# Minibinder variants against Vairimorpha ceranae pyrimidine 5-nucleotidase

The target is pyrimidine 5-nucleotidase from Vairimorpha ceranae.

Target sequence: MPEVKKSVKYVTLHSENIEKYKTIISPLNDDYLFLFDIDETLFQFEKEFNKAEIASWKEVFYNLQKQTSETRSFHEILMSCPMWGGGFYRAFEITAKKADDLRGFFDYKKYISKDELLKKTLDSLSCRKWCFTNGLKCRAEAILQCLGIEECFEGIICIDDNEMGTRGKPFDFAYNFVESLFKITKKDKIYFFDDNKNNVEKGNTFNWNTFLIDEKTNLVQLLDYLKEKLNLEVER

Starting binder sequence: MEFYFEDDDEFVFYAHNHLDFLVNDDDVDPELKEIAKPLLEIIQRNYYDLSPEGREKVRQKFQAIMRAVISQNS

Structure prediction before any mutation:
């Protein structure tokens, strides 16, 4: 029989998805779970990437503004809602999906290259691997595909912005969501990697093993260390 | 323009997102970005260590920066 390739799951941070995925995602039990933030964790931002991404949203904004009677500035719209993208959705009466489709011209490949060493490192770990991001589903997908590591993960926990006020990291809800999704009974099996101190400290309060990633961190070396320490070698 | 935040987690989540955008936005006044950068650092690393009075001061600074950014192009 042909080898069945594991499908990567994109699971958005909504309580109804716990029930939806209850029978699809296996309980963790005694397995290790490695949870990875994406931004500034799986890759470090190039300075021009941030500027280009912001410029792409401004282009979407100005094109929408031209088609309406909206006179508020980009910053006024963006800041009209505590949720970053929510101002766009309210002002132009569009969905998060529509706003993302309008930004389809943005070329992530210009700024993000395949990371073959990271891919090899992730594939060498015999634990369960998930991403845990406050980013949009479509953005997470594009970045992981550019890095060439999407298929290293069983799934991606992300945000879809269809419901303003989504409680990402560091809200307790996000961490409770993970524990419910995997039916966690042993919190010390969770290894969480994130560049944001508030996210890491919240994970500590949930008794996860947490790792603060910064520009001085060699993630490959850290993962190789943990692989040896926890005996997570992939069997040949 | 002012945002009401029900609790500290809501404030930290939204303030981090807005400030991170602002410090990387070439259309924001460089002087405002220089004020925003240390505030972003506090929000990312130290906010929960602050007294209630310190947290309120941080929130007021955040609101002032947001107002200034909006008014710079009005």
């Amino acid at each position: 029989m042909p080898e069945v390739k594991k499908s990567v799951k994109y699971v958005t941070l909504h309580s109804e998805n716990i029930e939806k995925y209850k029978t699809i995602i296996s309980p963790l039990n005694d397995d290790y779970l490695f949870l990875f933030d994406i931004d500034e964790t799986l890759f470090q931002f190039e300075k021009e990437f941030n500027k280009a991404e912001i410029a792409s949203w401004k282009e979407v904004f100005y094109n929408l503004q031209k088609q309406t009677s909206e006179t508020r500035s980009f910053h006024e719209i963006l800041m009209s809602c505590p949720m970053w993208g929510g101002g766009f959705y309210r002002a132009f009466e569009i969905t998060a999906k529509k706003a993302d489709d309008l930004r389809g011209f943005f070329d992530y490949k210009k700024y993000i290259s395949k990371d073959e060493l990271l891919k090899k490192t992730l594939d060498s770990l015999s634990c369960r691997k998930w991403c845990f991001t406050n980013g949009l589903k479509c953005r997470a997908e594009a970045i992981l595909q550019c890095l060439g590591i999407e298929e290293c993960f069983e799934g991606i926990i992300c945000i879809d912005d269809n419901e303003m006020g989504t409680r990402g990291k560091p809200f307790d809800f996000a961490y409770n969501f993970v524990e419910s999704l995997f039916k966690i009974t042993k919190k010390d099996k969770i290894y969480f990697f994130d560049d944001n101190k508030n996210n890491v400290e919240k994970g500590n309060t949930f008794n996860w093993n947490t790792f603060l990633i910064d520009e001085k961190t060699n993630l490959v070396q850290l993962l190789d260390y943990l692989k040896e320490k926890l005996n997570l070698e992939v069997e040949r | 323009m002012e945002f009401y935040f029900e609790d500290d987690d809501e404030f930290v989540f939204y303030a981090h997102n807005h400030l991170d955008f602002l410090v990387n936005d070439d259309d924001v006044d460089p002087e405002l970005k220089e004020i925003a950068k240390p505030l972003l650092e506090i929000i990312q690393r130290n906010y929960y260590d602050l007294s209630p009075e310190g947290r309120e001061k941080v929130r007021q600074k955040f609101q002032a920066i947001m107002r200034a950014v909006i008014s710079q192009n009005s």

No binding measurements enter this account, and every structure and outcome is computed.

## R45Y

Binder R45, in helix 2, lies against target K197 and hydrogen-bonds to it through the backbone. In silico, R45Y should raise affinity relative to the starting design, and this variant becomes the current lead. Tyrosine keeps both interactions. The benefit may come from removing a positive charge beside the lysine while retaining a surface for it to rest on.

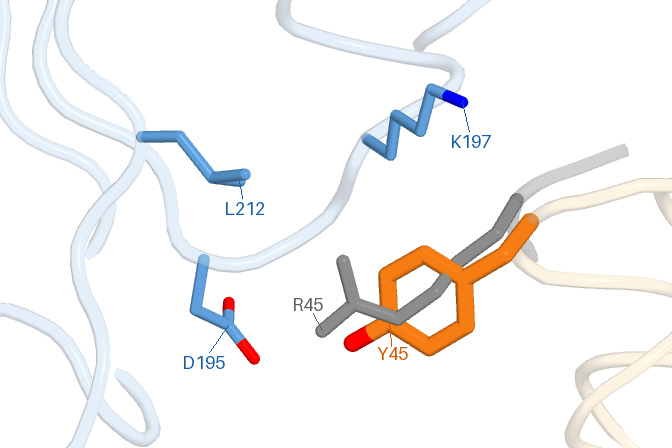
R45Y near target D195, K197 and L212, with the old side chain gray, the new one orange and target residues blue. Throughout, dashed lines are the polar contacts of just the one model drawn; a bond that most other predictions lack is treated as absent in the text.

## I70F

Binder I70, in helix 3, rests against target E76 and M79. The predicted binding outcome for I70F, compared with the current lead, is a loss. Phenylalanine reaches the same residues, but binder M1 and F3 lose contact with E76 and M79, respectively. The larger ring may disturb the neighboring packing without adding anything of its own.

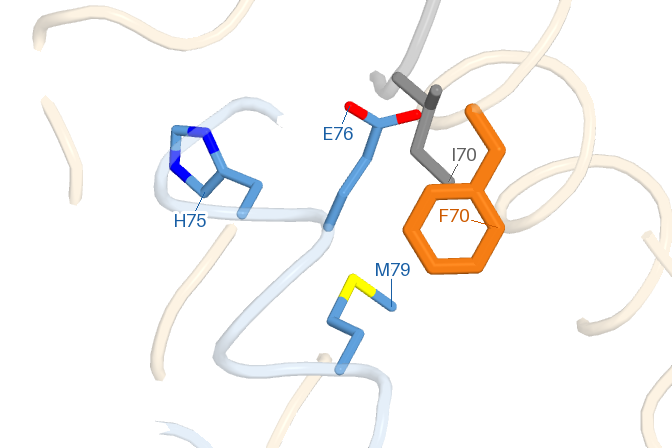
I70F with target H75, E76 and M79.

## V12L

Binder V12, in helix 1, only grazes target N198. For V12L, the computed verdict is weaker binding than the current lead. Leucine makes fuller contact with N198, while binder D9 now meets target P170 and sits near the like-charged D172. A longer side chain may shift this end of the helix unfavorably.

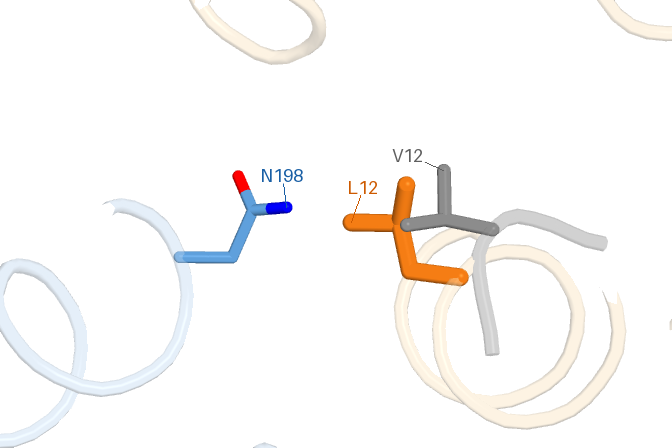
V12L beside target N198.

## F21Y

Binder F21, in helix 1, sits in a hydrophobic patch formed by target I54, F74, L78 and W84. Modelling suggests that F21Y should lower affinity relative to the current lead. Tyrosine touches the same residues, so the likely cost is its hydroxyl, which must give up water to enter nonpolar surroundings.

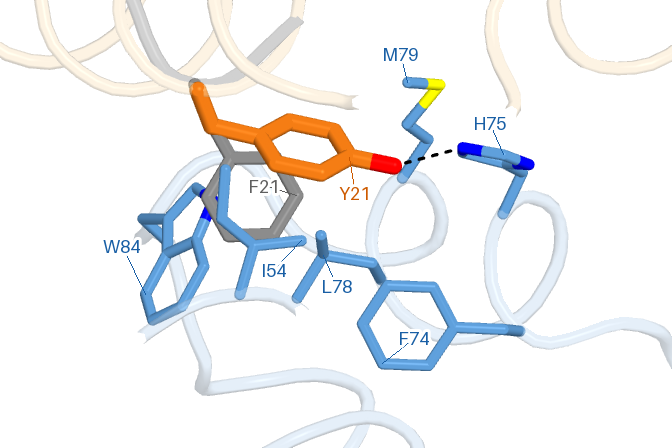
F21Y among target I54, F74, H75, L78, M79 and W84.

## D27H

Binder D27, in the loop after helix 1, touches target K58 and forms a salt bridge with it. Set against the current lead, D27H brings a predicted loss in binding. Histidine still hydrogen-bonds to K58, but a mostly neutral ring is probably a poorer partner for lysine than a carboxylate.

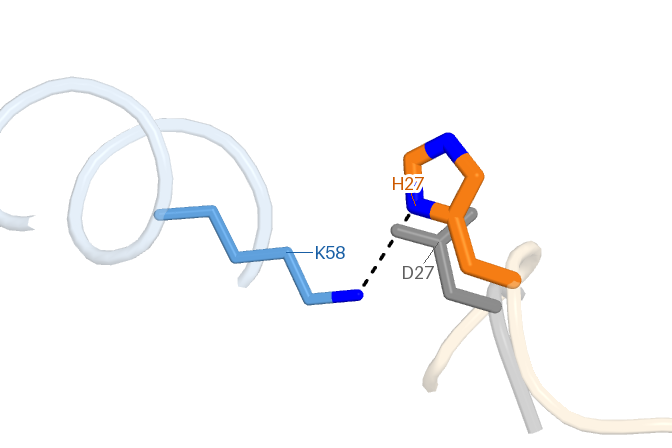
D27H beside target K58.

## F21R

F21R places arginine where the binder's phenylalanine contacts target I54, F74, L78 and W84. The computed verdict is a large loss against the current lead. The variant cannot be placed reliably on the target, so its contacts are unknown. Burying a charge in this hydrophobic patch is a plausible cause.

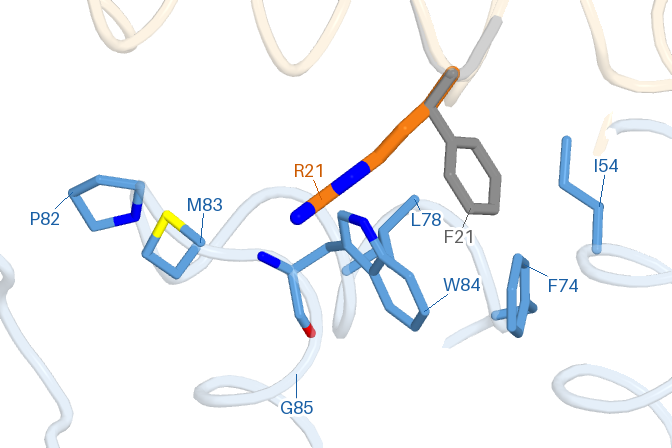
F21R, overlaid on the earlier design's pose, with target I54, F74, L78, P82, M83, W84 and G85.

## H18Q

Binder H18, in helix 1, touches target L78 and W84 and hydrogen-bonds to the backbone of C81 and P82. In silico, H18Q should leave affinity about where it is, and the current lead stands. Glutamine instead bonds to the backbone of target L78 and lies against M79. The new interactions may compensate for the old, or neither set may contribute much.

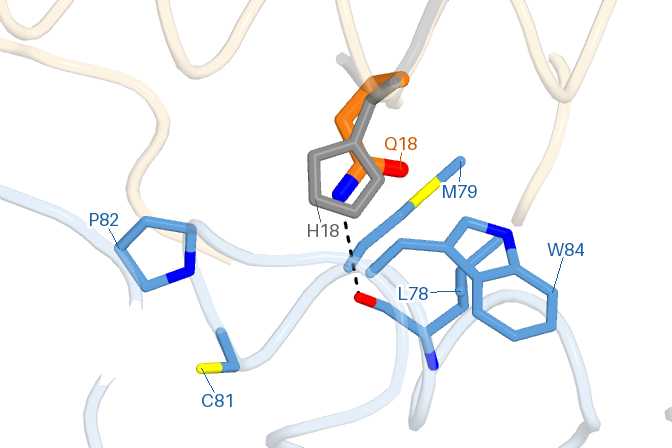
H18Q with target L78, M79, C81, P82 and W84.

## F21E

F21E substitutes an acid for the binder ring that lies among target I54, F74, L78 and W84. The expected outcome, relative to the current lead, is a large loss in binding. As with arginine, no dependable binding arrangement emerges. Since both charges fare badly, the patch appears to reject charge of either sign.

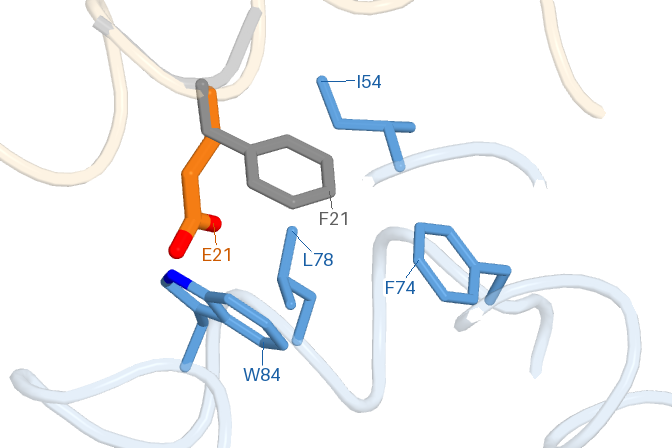
F21E, overlaid on the earlier design's pose, with target I54, F74, L78 and W84.

## V69E

Binder V69, in helix 3, lies against target H75 and M79. The prediction for V69E is weaker binding than the current lead. Glutamate keeps touching H75 and gains a hydrogen bond to it, but leaves M79. Binder H18 and F21 also lose some target contacts, so the new bond probably does not repay the lost nonpolar packing.

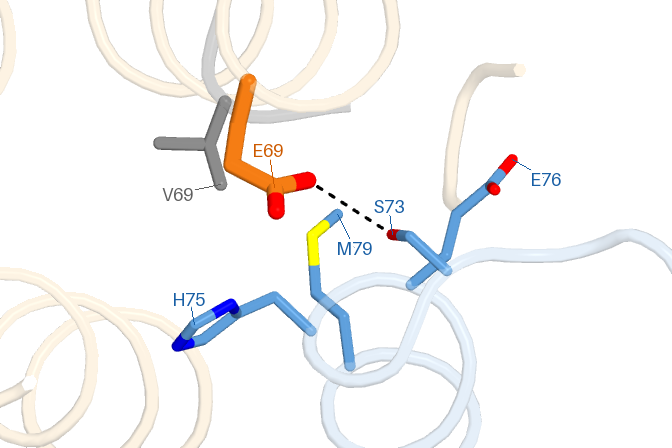
V69E with target S73, H75, E76 and M79.

## Y48P

Binder Y48, in helix 2, makes only marginal contact with target N198. In silico, Y48P should raise affinity greatly, and the variant, which retains R45Y, becomes the current lead. Proline nestles against target K197, N198 and E201, and binder D9 and V12 now reach target P170. Hydrogen bonds from binder H16 to target N196 and from binder Y45 to target K197 disappear.

Proline often disrupts helices, but here its compact, rigid ring may let the binder seat more closely than tyrosine allows.

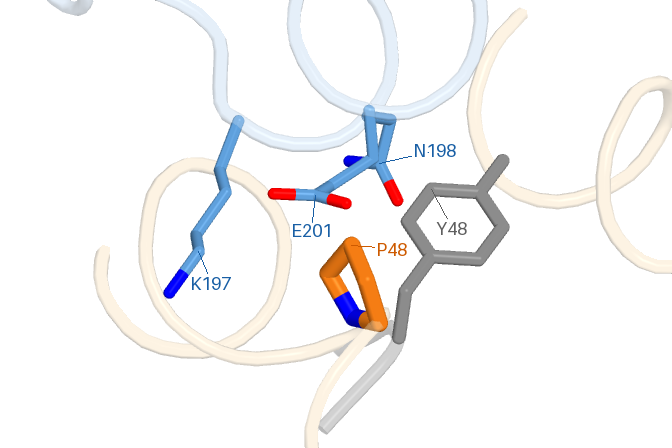
Y48P with target K197, N198 and E201, the old binder overlaid on the new pose.

## N24A

Binder N24, at the end of helix 1, touches target N50. Compared with the current lead, the predicted binding outcome for N24A is a wash, and the edit is not kept. Alanine still reaches N50, suggesting that the amide adds little.

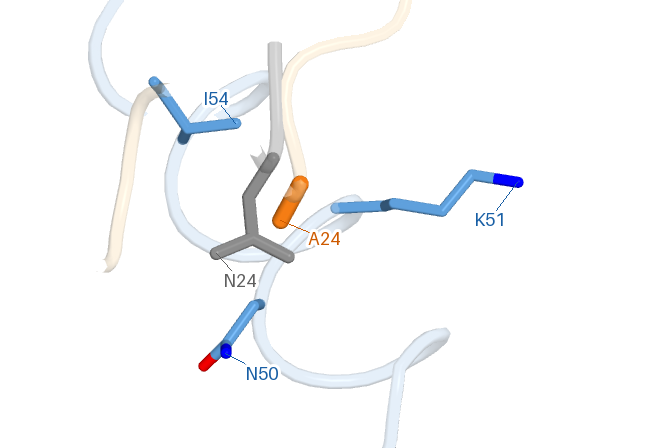
N24A with target N50, K51 and I54.

## I70F on the R45Y + Y48P background

In the current lead, binder I70 contacts only target M79. The computed verdict on I70F in this setting is neutral, so isoleucine stays. Phenylalanine touches both M79 and E76, and the neighboring contacts survive. The altered seating may accommodate the ring better, although it brings no advantage on either background.

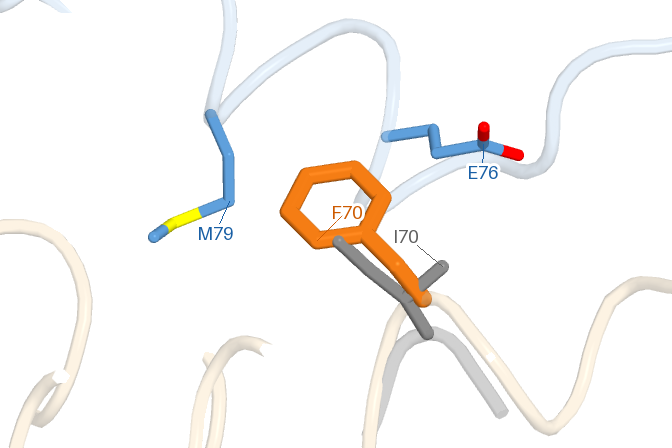
I70F beside target E76 and M79.

## I43V

Binder I43, in helix 2, hydrogen-bonds to target N198 through its backbone. Modelling indicates that I43V should not appreciably alter affinity, and the current lead is unchanged. Valine preserves the bond, as expected for an interaction that does not involve the side chain.

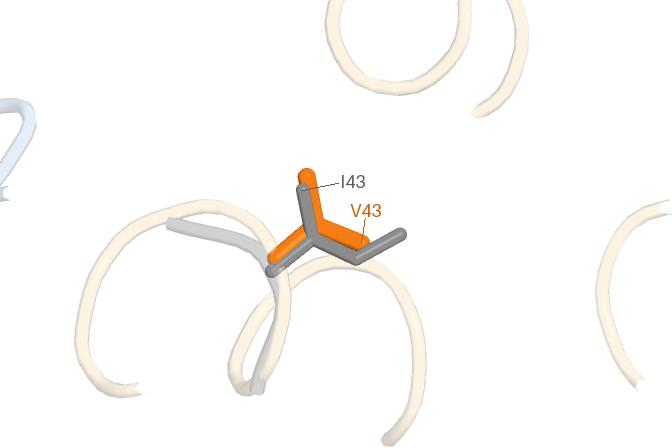
I43V, with no target residue close enough to be drawn.

## H18V

Binder H18 now touches target L78 and M79 and hydrogen-bonds to the backbone of L78 and C81. H18V is predicted to bind about as well as the current lead and is not adopted. Valine keeps only the M79 contact, while binder Y14 gains contact with M79 and binder L22 with target H75. Together with H18Q, this suggests that the histidine's hydrogen bonds are replaceable.

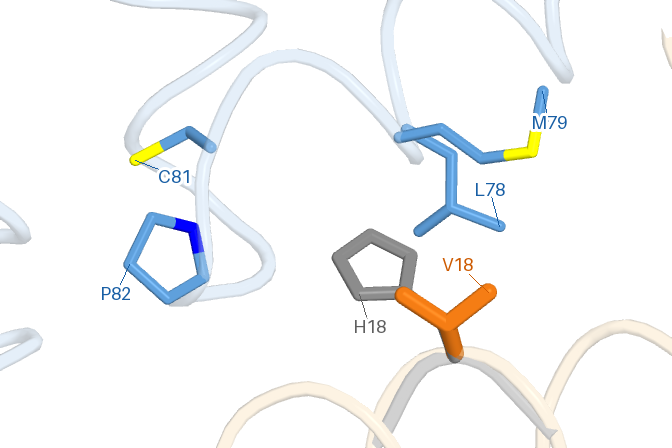
H18V with target L78, M79, C81 and P82.

## V12M

In the current lead, binder V12 fits against target P170 and N198. For V12M, the computed verdict is a large loss in binding. Methionine leaves P170 and scarcely reaches N198, and binder D9 loses both its P170 contact and its salt bridge with target K202. As with leucine, the extra length probably interferes with how helix 1 settles onto the target.

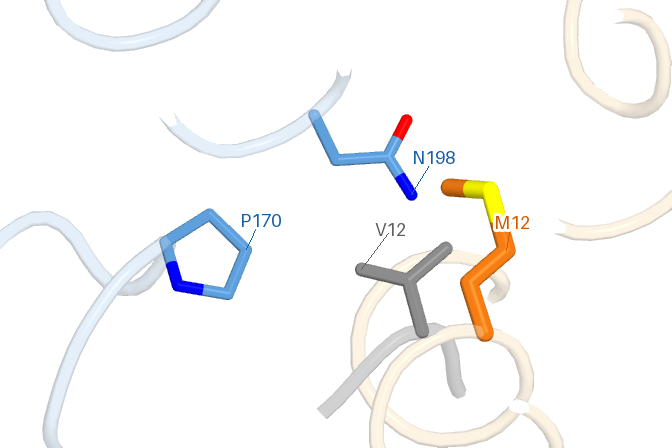
V12M beside target P170 and N198.

## D20S

Binder D20, in helix 1, just brushes target I54. In silico, D20S should raise affinity, and it joins R45Y + Y48P in the current lead. Serine has no persistent target contact. Elsewhere, binder D26 gains contact with target K51 and binder Y45 with target L212 and D214, while a few other contacts lapse.

Removing an acid from the edge of the hydrophobic patch may help, but the contacts give no clear explanation.

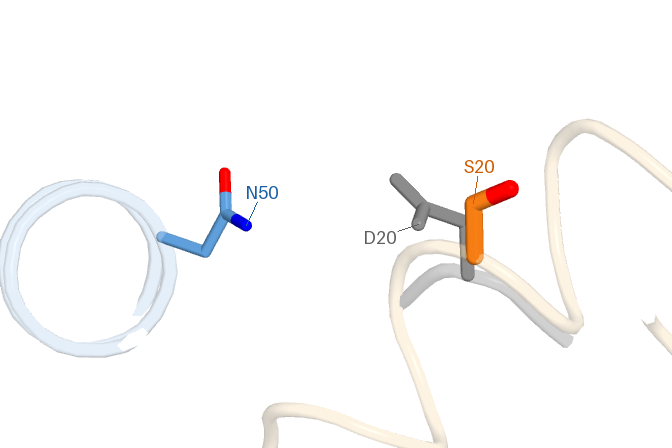
D20S near target N50.

## Q44K

Binder Q44, in helix 2, hydrogen-bonds to the side chain and backbone of target D195, touches N196, and shares a backbone-to-backbone bond with K197. With the current lead as the comparison, Q44K makes little predicted difference to binding and is not kept. Lysine forms a salt bridge with D195 and retains the K197 bond, apparently trading one polar interaction for another of similar worth.

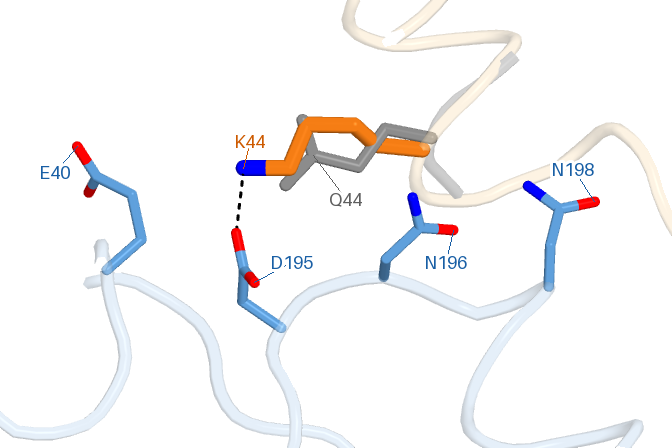
Q44K with target E40, D195, N196 and N198.

## F21A

F21A removes the binder ring that contacts target I54, F74, L78 and W84. The computed verdict is neutral, and the current lead keeps phenylalanine. Alanine only skims target I54, H75, L78 and W84, while binder Y14, L22 and D25 gain contacts with target M79, H75 and K58, respectively.

Those neighbors may compensate for the missing ring. Across the edits at position 21, avoiding polarity seems more important than filling the patch, though only alanine is tested on this later background.

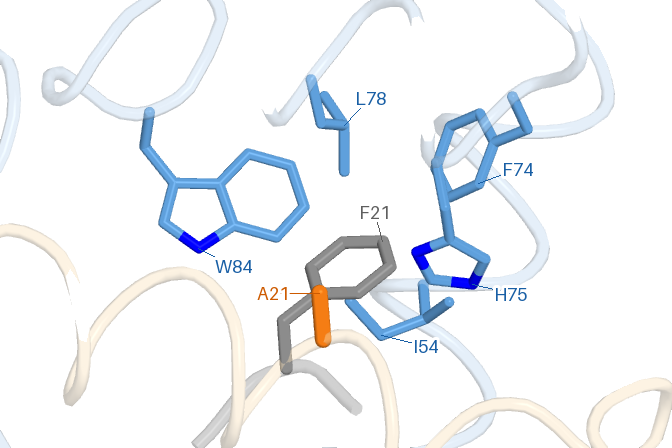
F21A among target I54, F74, H75, L78 and W84.

## Final design

The best design overall is D20S + R45Y + Y48P. It is predicted to bind far better than the starting design, and its interface is modelled with confidence.

Final binder sequence: MEFYFEDDDEFVFYAHNHLSFLVNDDDVDPELKEIAKPLLEIIQYNYPDLSPEGREKVRQKFQAIMRAVISQNS

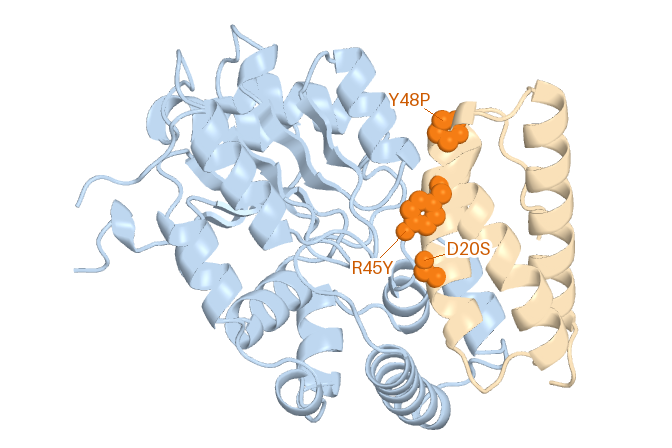
The whole final complex, with the target pale blue, the binder pale orange and the side chains that differ from the start as orange spheres.

## What the predictions favor

Around target I54, F74, L78, M79 and W84, the predictions favor nonpolar binder side chains. Position 21 accepts phenylalanine or alanine, but a hydroxyl is unfavorable and either charge is much worse. Position 69 prefers valine to glutamate, and position 70 gains nothing from a ring. Nearby, serine is favored over aspartate at position 20. Binder F3, L22 and M66 also cover target M79, while F13 and Y14 meet target P82, although no variant tests their importance.

Near target P170 and K197 to E201, compact residues are favored. Proline at binder position 48 gives the largest predicted gain, and valine at position 12 does better than leucine or methionine. Tyrosine is preferred to arginine at position 45.

Target lysines pair with binder acids in the final model: K58 with D25 and D27, K51 with D26, K202 with D9, and K197 with D49. Only D27 is edited, and the result favors keeping its charge. Binder positions 18, 24, 43 and 44 tolerate the substitutions tried.

Overall, the predictions argue against polar groups in the hydrophobic patch, longer side chains at position 12, and giving up the salt bridge between binder D27 and target K58.